# Substitutions in a minibinder against phosphoglycolate phosphatase

The target is phosphoglycolate phosphatase from Rhodobacterales.

Target sequence: MKTIAFDLDGTLMDSVPHIHAAVAEALSELGLPTITVEETPGFVGRGLPVLLERVLAHVGASPDRHKALYDRTMHHYVTTPSDPASLYPGVPEALETLRSAGHRLTLCTNKPFAATETAIRDTGLAPFFDLVIGGDSLPTRKPDPAMLIAALDGAAQTLYVGDSETDCETAQAAGVPFVLFTEGYRNAPPETLPHVALFSDWTLAPDIFATLW

Starting binder sequence: SPKRLEKILAFLRKYLKKNPEILSAFKGQPSSPGLYAIYLQYRKRNGDDDDDVDEEEYRKKVQELIEELLEEQEQ

In silico complex, binder last:
């Protein structure tokens, strides 16, 4: 039995449409230039404060607008429902297989906690996770290891599953084996990210993870 | 209630002492609205279903606890 922590955005679900909708609406309300859905993955990974710093820089707006943009984006994050179709194919079945095998499943995401709770409720994932560590649960965020250490809750046998450079760096800092999902928001080639396994198809994930015990 | 707050503080003391890396995350910001959410998840997992406390008193007491534990860690 292992405790397996998961990232959310880009690992379990394609959150780009939801993130884009929230940010674009917030930009519009503030009279700021918008972003495209195609640009949005490039901003994701280091948490909402960093995402919005990158957005403001991208659209040429003053950094002084950050607080207002943050507040409006957070409002839209928690009030706009997540679409269950945004889950990567095979995710609920893979999580059920891992849970039925006796593994404990937890979340470790830079997404703000309230937005994470909404997303996992709306997509039906909430019953799988008995501990959720969000981007504002601690004073630090990934790639600082504290969030992952909290999500693993003192377990002796651990695994971290993520899609990005931030996730890989977090796992290395925490000394935790890292599995790379390749179809998320990574910018660099997968061979440049230390990992114990990688996969692109959630229907194969439980079998791949089983080779690591 | 004072007994509920005492119970929460006892949990957090044990939790943070057991997890020095998490405690160290508070060195720049010894306040923790997020720790209450972690406590609530732990309580919910154990079947406990109600526990409202005064948020201002909670934040003050938790900040004092974190500062105490950080000082102990630096000895």
């Amino acid at each position: 039995m292992k405790t397996i922590a998961f990232d959310l955005d880009g690992t379990l679900m394609d959150s780009v449409p939801h993130i884009h909708a929230a940010v674009a609406e917030a930009l519009s309300e503030l009279g700021l230039p918008t972003i495209t859905v195609e640009e949005t993955p490039g901003f994701v990974g280091r948490g909402l404060p960093v995402l919005l710093e990158r957005v403001l820089a991208h659209v040429g707006a003053s950094p002084d607008r950050h607080k207002a943009l943050y507040d409006r984006t957070m409002h839209h994050y928690v009030t706009t429902p997540s679409d269950p179709a945004s889950l990567y194919p095979g995710v609920p079945e893979a999580l059920e297989t891992l849970r039925s095998a006796g593994h404990r499943l937890t979340l470790c995401t830079n997404k703000p906690f309230a937005a994470t709770e909404t997303a996992i409720r709306d997509t039906g994932l909430a019953p799988f996770f008995d501990l959720v560590i969000g981007g504002d649960s601690l004073p630090t965020r990934k790639p600082d290891p504290a969030m992952l250490i909290a999500a693993l809750d003192g377990a002796a046998q651990t695994l971290y599953v993520g899609d990005s450079e931030t996730d890989c760096e977090t796992a290395q800092a925490a000394g935790v084996p890292f599995v790379l999902f390749t179809e998320g928001y990574r910018n660099a080639p997968p061979e440049t990210l230390p990992h114990v396994a990688l996969f692109s198809d959630w229907t194969l994930a439980p079998d791949i993870f089983a080779t690591l015990w | 209630s004072p007994k509920r707050l005492e119970k929460i503080l006892a949990f957090l003391r044990k939790y943070l002492k057991k997890n020095p890396e998490i405690l160290s995350a508070f060195k720049g910001q010894p306040s923790s609205p997020g720790l209450y959410a972690i406590y609530l998840q732990y309580r919910k997992r154990n079947g406990d279903d109600d526990d409202d406390v005064d948020e201002e008193e909670y934040r003050k007491k938790v900040q004092e606890l974190i500062e105490e534990l950080l000082e102990e860690q630096e000895q």

All structures, and all gains, losses and neutral effects, are computational estimates rather than measurements.

## S1→M/A37→T/Y42→K

In binder helix 3, A37 only grazes target F113, while Y42, like S1 at the binder's N-terminus, has no lasting target contact. The candidate ranks better and becomes the working design.

T37 now rests against target F113, K42 forms a salt bridge with target D153, and M1 remains free. The larger threonine and the new charge pair are plausible causes, though their effects cannot be separated.

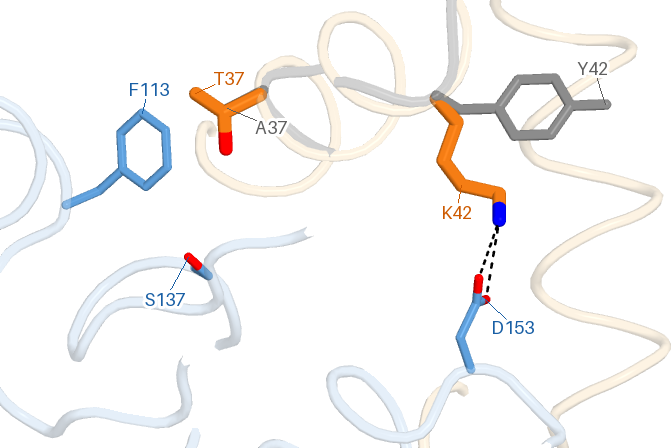
Y42→K and A37→T beside target F113 and D153, with old side chains gray, new ones orange and target residues blue. In every panel, a dashed line is a polar contact in that particular model; the text goes by what most predictions agree on, which may be fewer bonds.

## E6→K/E21→Q/F26→N

In binder helix 2, E21 lies against target I149, and F26 against target L138 and P139; E6 in helix 1 has no partner. These substitutions are predicted to be deleterious and are dropped.

Q21 keeps its contact, but N26 reaches only target P139. Binder R45 also loses its salt bridge to target D153 and its proximity to target R104. A small polar amide probably covers the nonpolar leucine and proline less well than a phenyl ring.

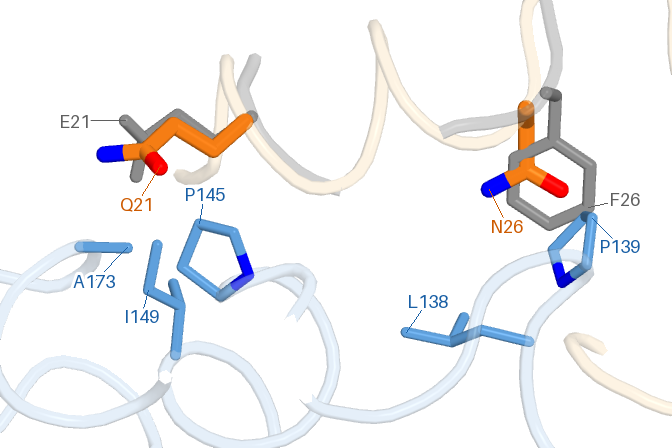
E21→Q and F26→N near target L138, P139 and I149.

## Y15→E/A25→N/Q41→H

Binder Y15 brushes target A150, and A25 sits against target T140. Q41, in helix 3, contacts target F113, L131 and V132 and hydrogen-bonds to the V132 backbone. The candidate ranks far worse, so the working design stands.

No reliable binding pose emerges. Histidine may fail to reproduce the reach and hydrogen bond of glutamine, although either other substitution could contribute.

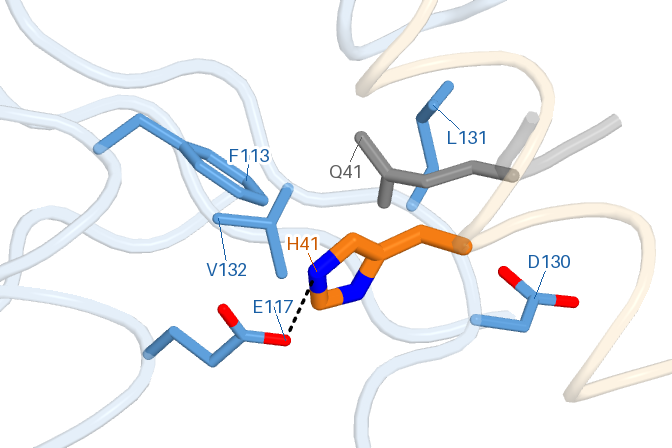
Q41→H beside target F113, L131 and V132.

## E21→D/I22→M/Q41→A

Binder I22, in helix 2, nestles among target L138, I149 and A150. E21 also touches target I149, while Q41 bonds to the target strand at V132. Replacing all three is predicted to be severely damaging, and the candidate is discarded.

The binder cannot be placed with confidence. Alanine cannot make the side-chain hydrogen bond, and flexible methionine may suit the hydrophobic patch less well than isoleucine.

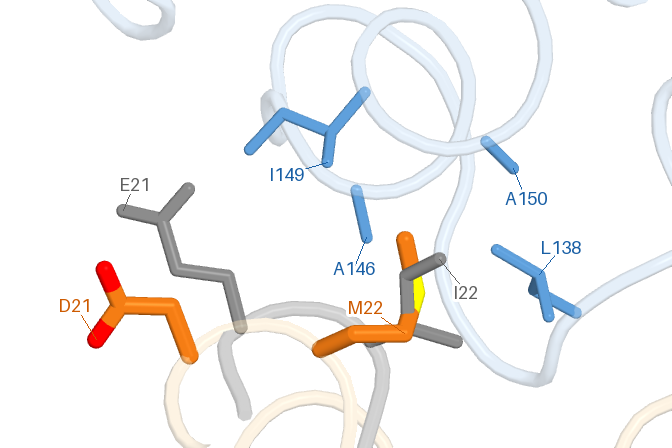
I22→M and E21→D, overlaid on the earlier pose, near target L138, I149 and A150.

## Y15→M/A25→W/T37→S

Binder A25 and T37 meet target T140 and F113 respectively, and Y15 lightly touches target A150. By the score this candidate is far inferior, and it is set aside.

Its pose is uncertain. Tryptophan may be too bulky for the space alanine occupies on helix 2, and serine lacks the methyl group that threonine can offer the aromatic ring.

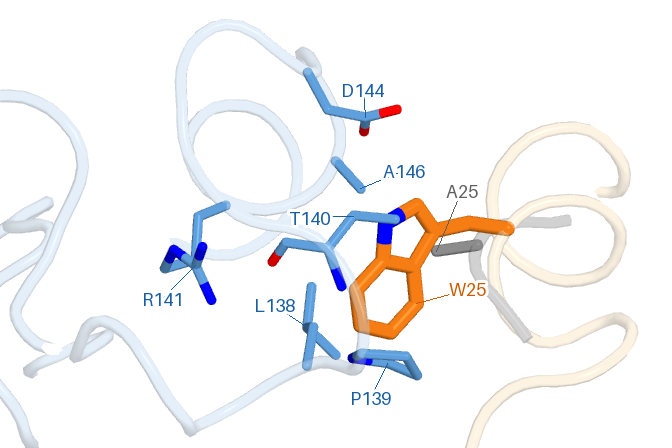
A25→W, overlaid on the earlier pose, near target P139, T140 and R141.

## P30→S/L35→A/V53→D

The binder's loop residues P30 and V53 make no persistent target contact, and L35 in helix 3 only skims target S137 and L138. The candidate ranks much worse and is not kept.

No dependable complex is predicted, which such light contacts do not explain. These residues may instead support the binder's own fold.

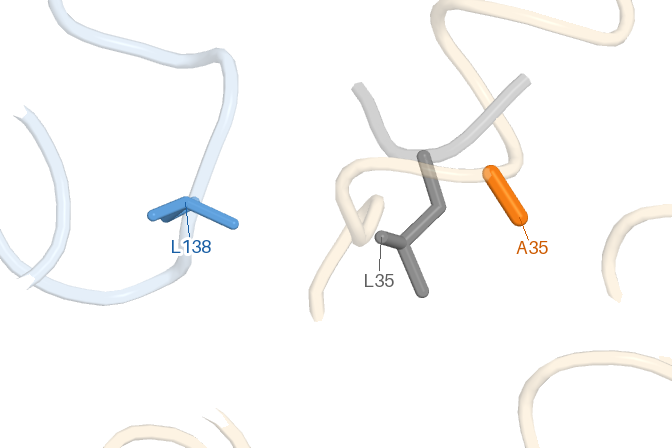
L35→A, overlaid on the earlier pose, beside target L138.

## F26→E/Q41→M

Binder F26 covers target L138 and P139, while Q41 engages target F113, L131 and V132. The pair of substitutions is predicted to be strongly deleterious and is rejected.

The binding geometry is unresolved. Glutamate would bring charge to a nonpolar surface, and methionine, though similar to glutamine in size, lacks its hydrogen-bonding amide. Either could account for the loss.

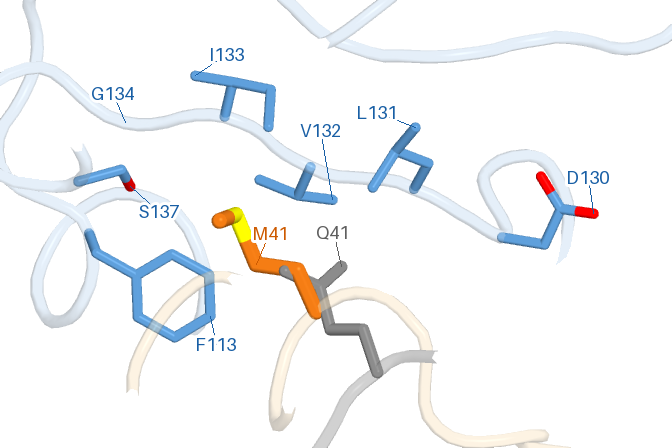
Q41→M near target F113, L131 and V132.

## I22→V/Q29→L/G34→F

Binder I22 touches target L138, I149 and A150, and loop residue Q29 leans on target P139. G34, in helix 3, just reaches target D136 and S137. This candidate is greatly inferior by the score, leaving the working design unchanged.

There is no trustworthy pose to inspect. Valine may underfill the hydrophobic patch, while phenylalanine in place of glycine may crowd the target loop.

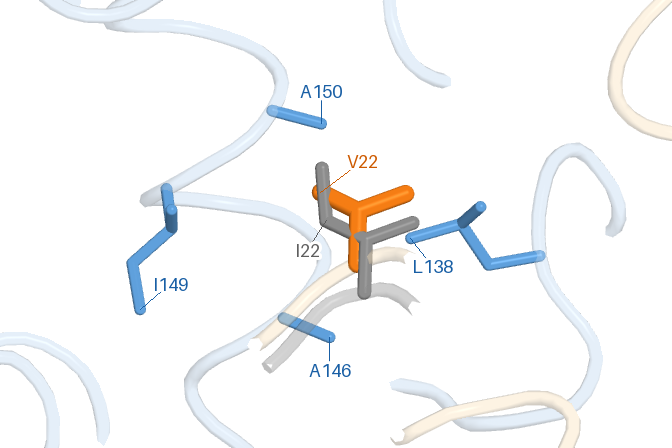
I22→V among target L138, I149 and A150.

## E21→Q/I22→T/G34→E

Binder E21 and I22 share the surface around target I149, and G34 grazes target D136 and S137. The combination ranks far worse and is abandoned.

The prediction settles on no convincing pose. Threonine would put a hydroxyl among hydrophobic side chains, and E34 might be repelled by target D136.

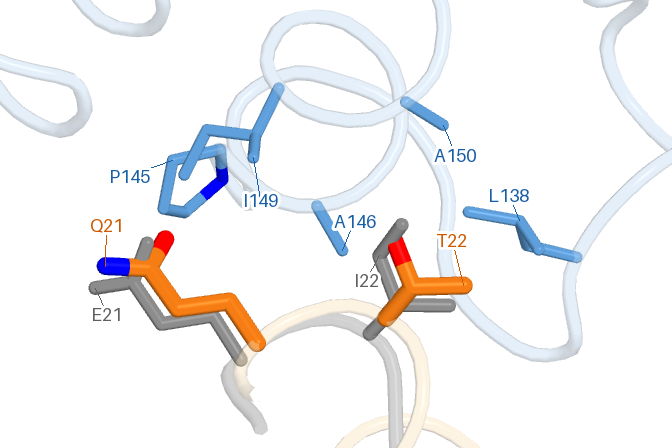
I22→T and E21→Q near target L138, I149 and A150.

## L35→I/I38→S/Q41→G

Along binder helix 3, L35 brushes target S137 and L138, I38 rests on target I133, and Q41 bonds to target V132. The substitutions are predicted to be highly damaging, and none is retained.

Placement of the binder is again unreliable. Serine and glycine probably strip away much of the contact with the target strand, and glycine may also loosen the helix.

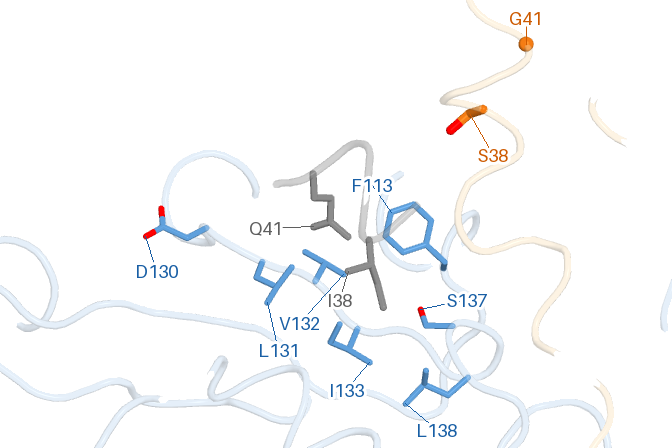
Q41→G and I38→S, overlaid on the earlier pose, near target F113, V132 and I133.

## Q29→K/R43→M

Binder Q29 lies against target P139, whereas R43 in helix 3 has no stable target partner. The pair is predicted to be beneficial and enters the working design.

K29 preserves the proline contact, and M43 stays off the target. Binder S32 gains a hydrogen bond to the backbone of target D136. Meanwhile, binder R45 leaves the like-charged target R104 but gives up its salt bridge to target D153. The benefit may therefore be indirect, arising from a better-seated loop or less repulsion.

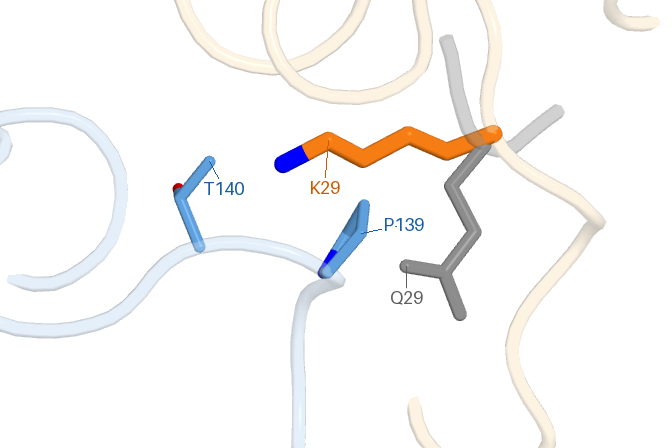
Q29→K beside target P139 and T140.

## P2→S/S31→D

P2 and S31 lie in binder loops, neither in regular contact with the target. The predicted effect is neutral, and the working design stays as it is.

Neither new residue engages the target. Binder S32 loses hydrogen bonds to the backbone of target D136 and S137, which suggests that these bonds are not decisive.

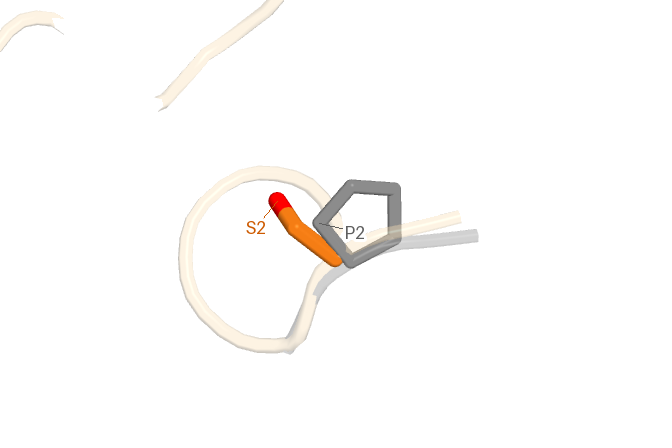
P2→S, with no target residue near enough to draw.

## T37→A/K42→Y

Binder T37 contacts target F113, and K42 pairs with target D153; both return here to their starting identities. The candidate ranks worse, so T37 and K42 remain.

A37 still touches target F113, and Y42 lies against target D153 and hydrogen-bonds to it. Binder R45 regains both its salt bridge and its like-charged neighbor, while S32 loses its bond to target D136. Because M1 is unchanged, the comparison supports T37 and K42 as a pair, perhaps because lysine complements aspartate better than neutral tyrosine does.

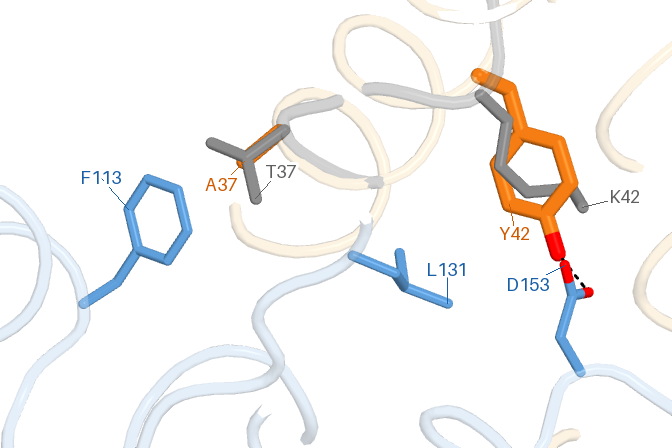
K42→Y and T37→A near target F113 and D153.

## I22→V/F26→A/L35→I

Binder I22 and F26 both press against target L138, which L35 touches lightly. This set is predicted to be severely deleterious and is dropped.

No credible pose results. Shortening two side chains of helix 2 probably leaves the target's hydrophobic surface poorly covered.

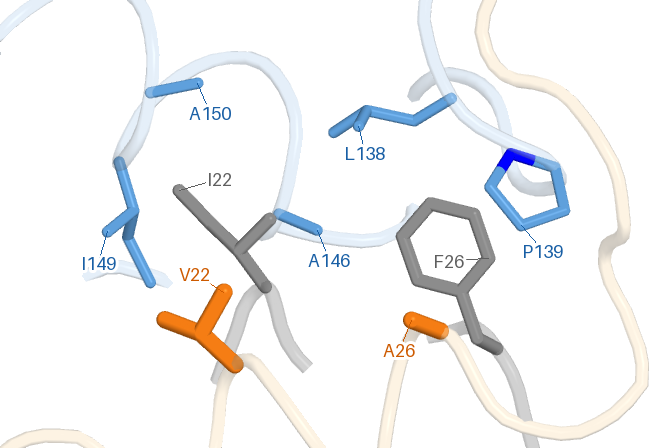
I22→V and F26→A, overlaid on the earlier pose, near target L138, P139 and I149.

## I22→V/S24→E/L35→N

Binder I22 meets target L138, I149 and A150, L35 skims target S137 and L138, and S24 has no consistent partner. The score places the candidate far below the working design, which is retained.

The modelled complex is too uncertain to assign contacts. A smaller residue at position 22 and a polar one at 35 could weaken packing at the interface or within the binder.

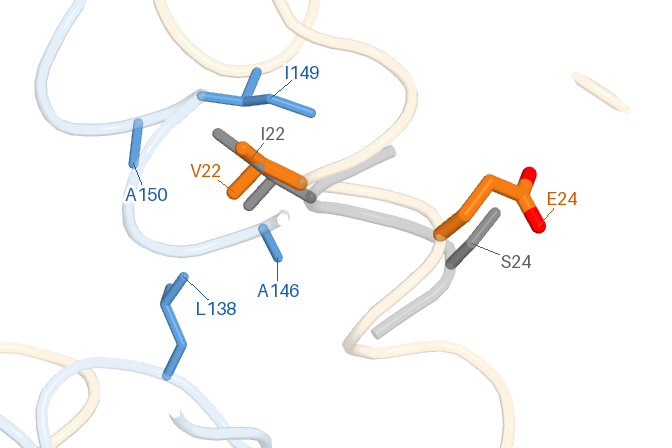
I22→V and S24→E with target L138, I149 and A150.

## F26→I/K29→F

Binder F26 spans target L138 and P139, and K29 also touches that proline. The candidate ranks much worse and is discarded.

Both new residues contact target P139, but neither I26 nor I22 of the binder now reaches target L138. Binder S32 also loses its bond to target D136. Uncovering the leucine is the likely cost, for which a ring at position 29 does not appear to compensate.

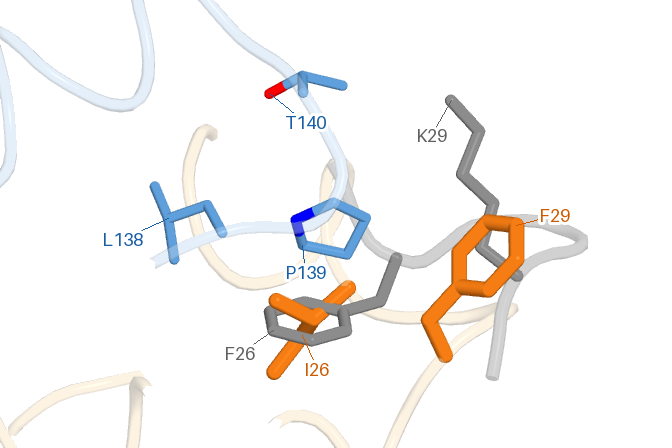
F26→I and K29→F beside target L138, P139 and T140.

## E21→Q/S24→E/Y58→M

Binder E21 rests on target I149, while S24 in helix 2 and Y58 in helix 4 lack lasting target contacts. The substitutions are predicted to be advantageous and are carried forward.

Q21 keeps the same contact, and E24 and M58 add none, so the contacts do not explain the gain. A neutral amide may be easier to accommodate beside isoleucine. Q21 also appears in two inferior candidates, whose losses probably stem from the accompanying substitutions.

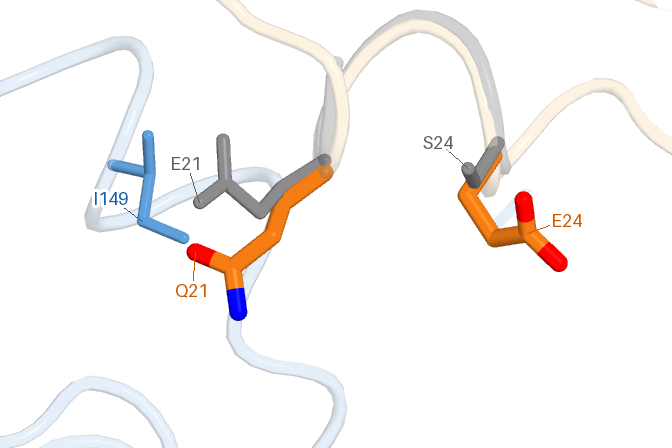
E21→Q and S24→E with target I149.

## The resulting design

This last candidate is the best overall. It ranks far better than the start, has a confidently predicted interface, and carries S1→M/E21→Q/S24→E/Q29→K/A37→T/Y42→K/R43→M/Y58→M.

Final binder sequence: MPKRLEKILAFLRKYLKKNPQILEAFKGKPSSPGLYTIYLQKMKRNGDDDDDVDEEEMRKKVQELIEELLEEQEQ

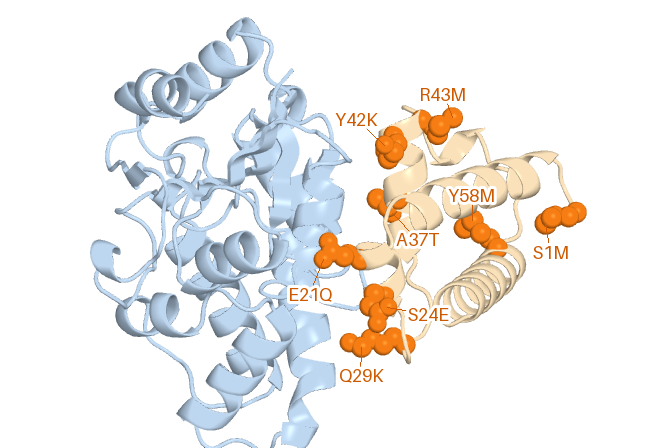
The whole final complex, with the target pale blue, the binder pale orange and side chains that differ from the start as orange spheres.

## What the target asks of a binder

The predictions favor hydrophobic cover over target L138, P139, I149 and A150, supplied by binder I22 and the aromatic F26. Along the target strand, they favor binder I38 against I133 and a glutamine at binder position 41, whose amide bonds to the target V132 backbone.

Around this core, binder T37 and K42 are favored together, one meeting target F113 and the other offering positive charge to target D153. Long polar side chains, Q21 and K29, suit the binder's rim.

The predictions disfavor candidates that shrink positions 22, 26 or 38 or make them polar, replace Q41 or L35, or enlarge A25 or G34. Because every candidate combines substitutions, these preferences are inferences rather than isolated effects.